Mutational analysis of a minibinder against ribulose-phosphate 3-epimerase

The target was ribulose-phosphate 3-epimerase from Bacillales.

Target sequence: MVKVLPSLLAGDFSQLGADIEKMEAAGADIFHLDIMDGQFVPNISYGIPVCQAIAEKASIPLDVHLMTYDPTQFVDDFKAMGVDMLSFHIEATPHAHRAVQLIKSKGMKAGIALNPQTSVEAVRHLLNDVDFVLIMTVNPGFGGQSFIESCAEKLDELVNIRKTIDNPFEIEVDGGINNETAKICKAHGANLLVSGSYLFKADDAAAVISGLRND

Starting binder sequence: LTPAERARNAARMKELTVEVDSLKAQLEQLVREGRFGPEYRRIFDRWNPALAELVWIDVLQPQP

Every structure and binding outcome described here was predicted by computation rather than measured.

(1) The first variant, with F to I at position 36, Y to L at 40 and W to N at 47, was predicted to perform far worse than the starting design, the initial incumbent. Loop residue F36 had rested on target G38 and Q39. In helix 2, Y40 had hydrogen-bonded to the backbone of target D37, and W47 had covered target I44 and S45. With all three aromatics replaced, the binder could not be placed reliably.

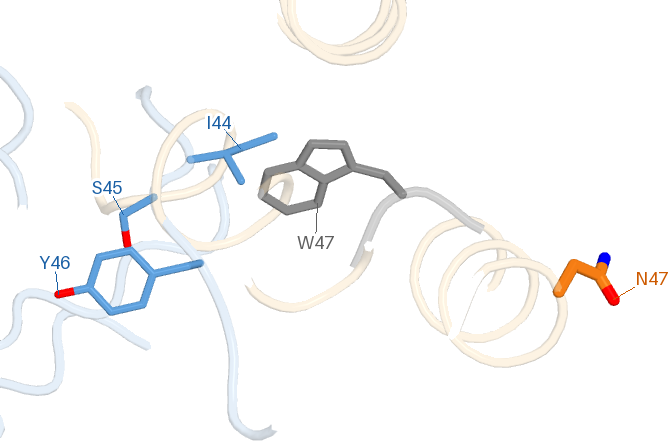
W to N at position 47, overlaid on the incumbent's pose, with the old side chain gray, the new one orange and target I44, S45 and Y46 blue. Here and below, any dashes link polar atoms that lie close in one sampled model; the description keeps to bonds found in a majority of the models.

(2) When Y to H at position 40, L to W at 51 and W to V at 56 were applied to helix 2, predicted binding fell sharply. L51 had lain against target F13 and V50, and W56 against target Q52, A53 and E56. Tryptophan may have crowded the former patch, but no dependable complex emerged to show this.

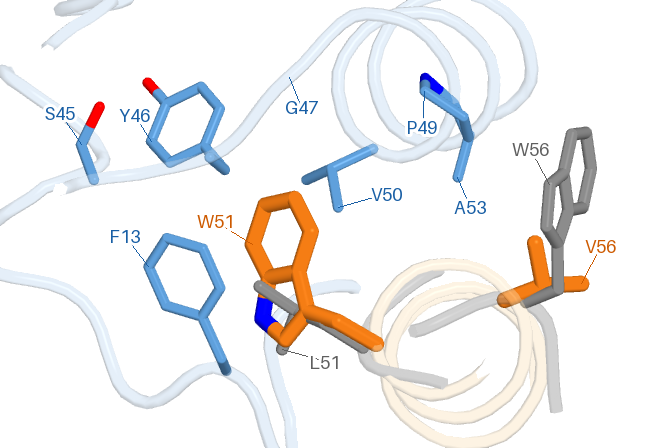
L to W at position 51 and W to V at 56, overlaid near target F13, V50 and A53.

(3) Carrying V to S at position 59, the binder formed a far weaker predicted interaction than the incumbent. V59, late in helix 2, had touched target K57. The variant's placement was uncertain, but serine plausibly offered too little nonpolar surface to the lysine's hydrocarbon stem.

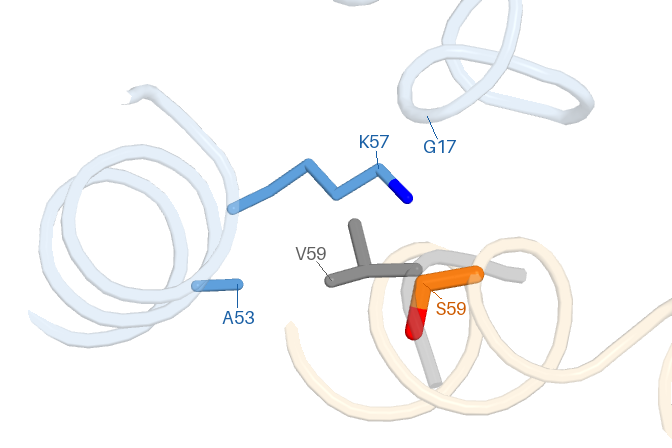
V to S at position 59, overlaid near target G17, A53 and K57.

(4) For the variant with F to Y at position 36, A to W at 52 and D to L at 58, computed affinity declined steeply. In helix 2, A52 had met target P49, while D58 had touched target S14 and Q15 and hydrogen-bonded to the backbone of target L16 and G17. Leucine's side chain cannot form those bonds, although the combined mutations and unresolved complex left the cause open.

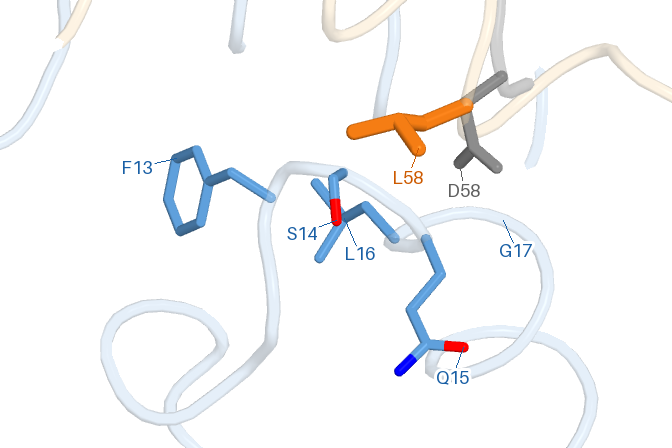
D to L at position 58, overlaid near target S14, Q15, L16 and G17.

(5) Together, L to N at position 27 and L to V at 51 and 54 greatly hurt modelled binding. L27 in helix 1 had contacted target I44, whereas L54 in helix 2 had only grazed target F13. No reliable binding mode was found, perhaps because all three mutations removed hydrophobic surface.

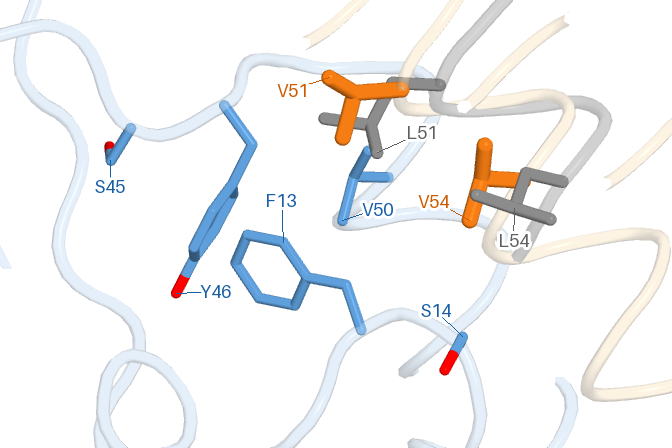
L to V at positions 51 and 54, with target F13, S14 and V50.

(6) Predicted affinity following D to N at position 58 was essentially unchanged, and the starting design remained the incumbent. Asparagine kept the aspartate's contacts and added a hydrogen bond to the backbone of target F13, while binder L54 reached target S14. Hydrogen bonding therefore seemed more important here than charge.

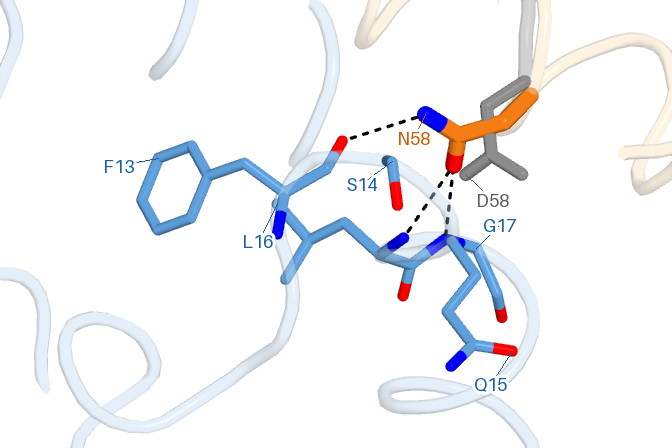
D to N at position 58, with target F13, L16 and G17.

(7) The variant with F to W at position 44, W to Y at 47 and W to R at 56 was predicted to perform far better, and became the incumbent. All three mutations lay in helix 2. Where F44 had only brushed target I44, the larger tryptophan spread across target D37, I44 and Y46. Y47 stayed against target I44 and hydrogen-bonded to the backbone of target S45. R56 left target Q52 but kept target A53, and its positive charge allowed a salt bridge with target E56.

Binder N48, A52 and V55 also gained contacts with target Y46, V50 and L16, respectively, while binder K24 lost its hydrogen bond to the backbone of target I44. No single mutation could be credited.

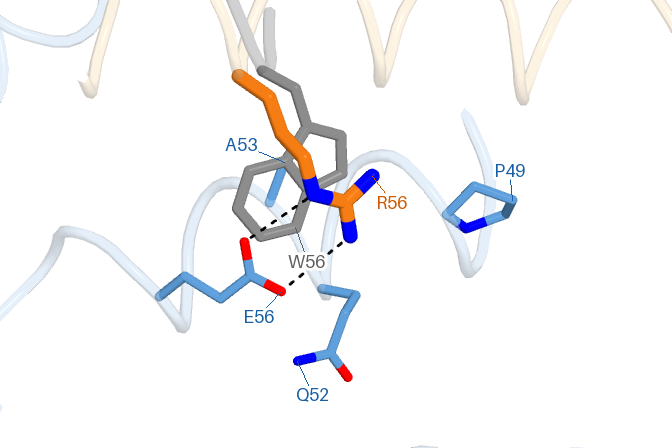
W to R at position 56, with target Q52, A53 and E56.

(8) When V to G at position 59 was applied to this new incumbent, predicted binding dropped steeply. Valine had contacted target G17 and K57, and the variant had no trustworthy placement. As with serine, lost nonpolar contact was a plausible cause, and glycine may also have loosened the helix.

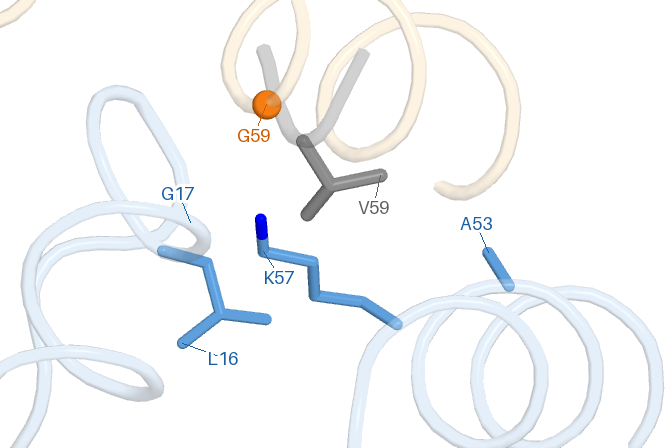
V to G at position 59, overlaid near target G17 and K57.

(9) Carrying Y to R at position 40, W to V at 44 and N to F at 48, the binder interacted far more weakly in the prediction. R40 hydrogen-bonded to the target backbone at G38 and P42 instead of D37, and V44 retained only target I44. F48 lay on target I44 and Y46, without asparagine's bond to the backbone of target G47. Despite some new contacts elsewhere, K24 and V31 in binder helix 1 both lost target I44, suggesting a poorer overall fit.

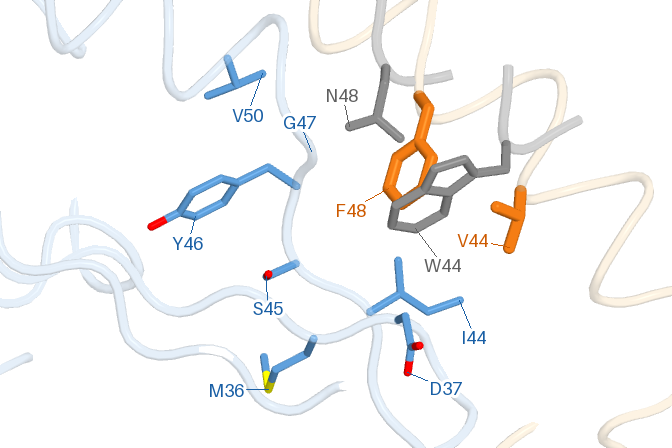
N to F at position 48 and W to V at 44, with target D37, I44, Y46 and G47.

(10) For A to R at position 52, computed affinity declined greatly. Alanine had sat against target P49 and V50, a nonpolar spot probably too tight for arginine, although the variant's orientation was undetermined.

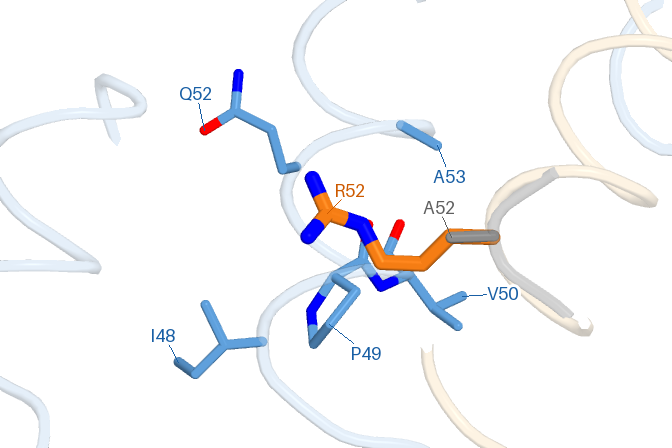
A to R at position 52, overlaid near target P49 and V50.

(11) The mutation A to H at position 52 severely hurt modelled binding, again leaving no credible complex. Histidine is shorter than arginine and mostly neutral, so charge alone was an unlikely explanation.

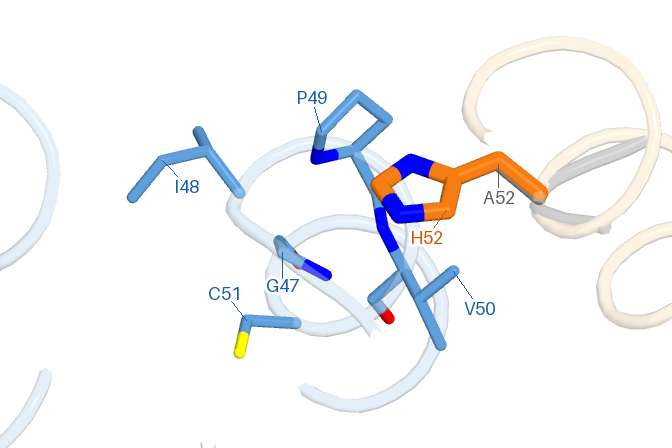
A to H at position 52, overlaid near target P49 and V50.

(12) Predicted affinity following A to F at position 52 was far lower. Even a hydrophobic replacement gave no settled fit against target P49 and V50, pointing to size as the shared problem.

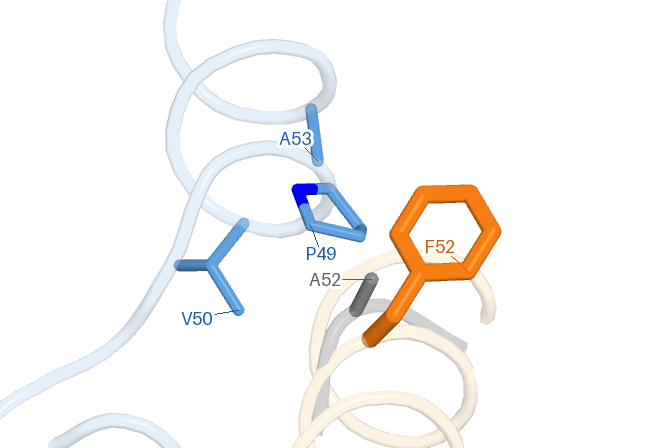
A to F at position 52, with target P49, V50 and A53.

(13) The variant with F to S at position 36 was predicted to perform worse than the incumbent. The loop's phenyl ring had covered target G38 and Q39, whereas the small serine scarcely reached the latter. Binder W44 also lost contact with target I44.

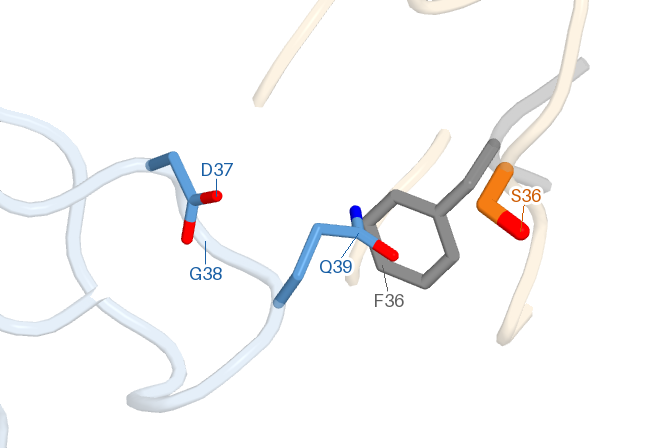
F to S at position 36, with target D37, G38 and Q39.

(14) When F to L at position 36 was applied, predicted binding went down. Leucine kept target Q39 but not G38, and binder V31 lost target I44. Hydrophobicity alone appeared insufficient, perhaps because a flat ring lies better against glycine's exposed backbone.

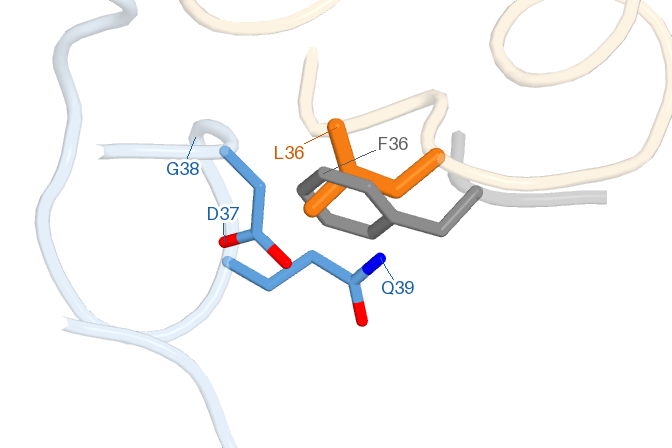
F to L at position 36, with target D37, G38 and Q39.

(15) Carrying P to D at position 49, the binder formed a stronger predicted interaction and became the incumbent. Both residues only skimmed the target's own P49, so the contacts did not explain the gain. Removing a proline, which cannot donate a backbone hydrogen bond, may have steadied helix 2.

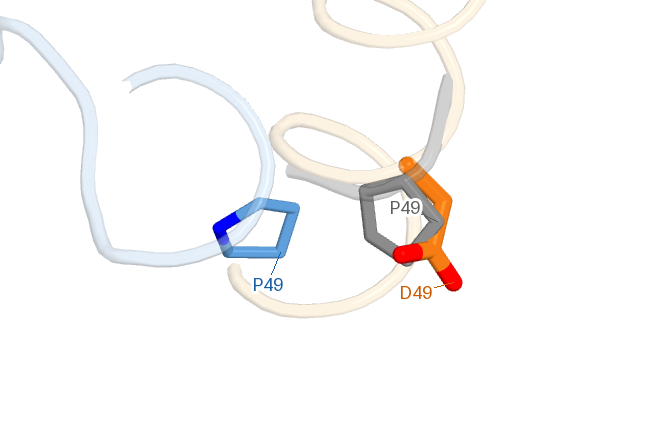
P to D at binder position 49, with target P49.

(16) For N to E at position 48, computed affinity declined. Glutamate kept the bond to the backbone of target G47 and added one to that of target I48, but left target Y46. Binder W44 lost target G47, while binder V55 and V59 gained contacts. The added interactions may not have offset the lost packing or the cost of bringing a charge into the interface.

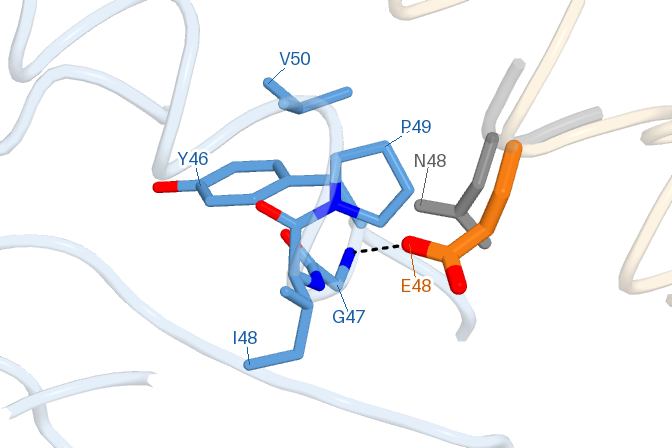
N to E at position 48, with target Y46, G47, I48 and P49.

(17) Combining F to N at position 36, L to V at 51 and V to E at 59 greatly hurt modelled binding. The original nonpolar side chains had met target G38 and Q39, F13 and V50, and K57, respectively. Each became smaller or polar, and no convincing complex resulted, but their individual effects could not be separated.

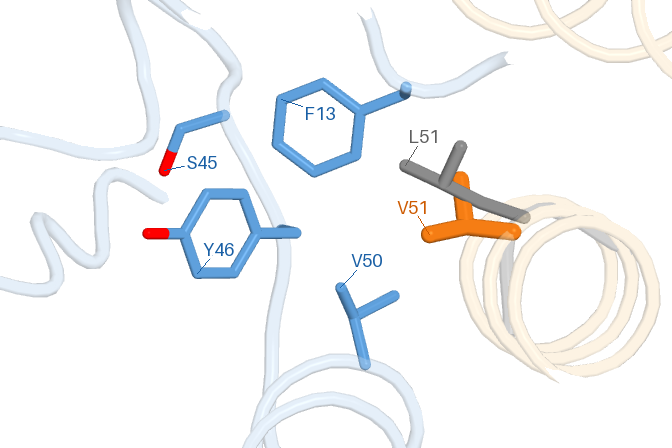
L to V at position 51, overlaid near target F13 and V50.

The best design overall was variant 15, which was predicted to bind far better than the start and had a confidently modelled interface. It carried F to W at position 44, W to Y at 47, P to D at 49 and W to R at 56.

Final binder sequence: LTPAERARNAARMKELTVEVDSLKAQLEQLVREGRFGPEYRRIWDRYNDALAELVRIDVLQPQP

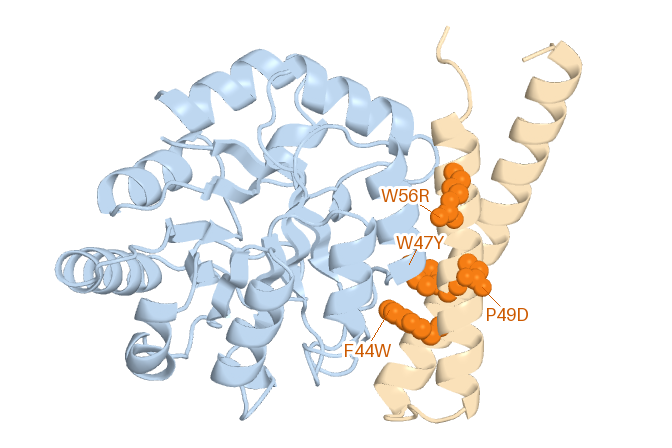
The final complex, with the target pale blue, the binder pale orange and side chains differing from the start as orange spheres.

Taken together, the predictions favored an interface carried mainly by binder helix 2, supported by K24, L27 and V31 of helix 1 around target I44. The target loop from D37 to G47 was best served by binder aromatics and backbone hydrogen bonds, supplied by F36, Y40, W44, Y47 and a neutral N48. Further along, the favored binder had nonpolar L51, V55 and V59, a small A52, and aspartate or asparagine at 58 to bond with the target backbone. It also paired R56 with target E56, although that mutation was favored only as a set with W44 and Y47. Aspartate was preferred to proline at binder position 49. The predictions argued against bulk at 52, serine or glycine at 59, glutamate at 48 and loss of the ring at 36.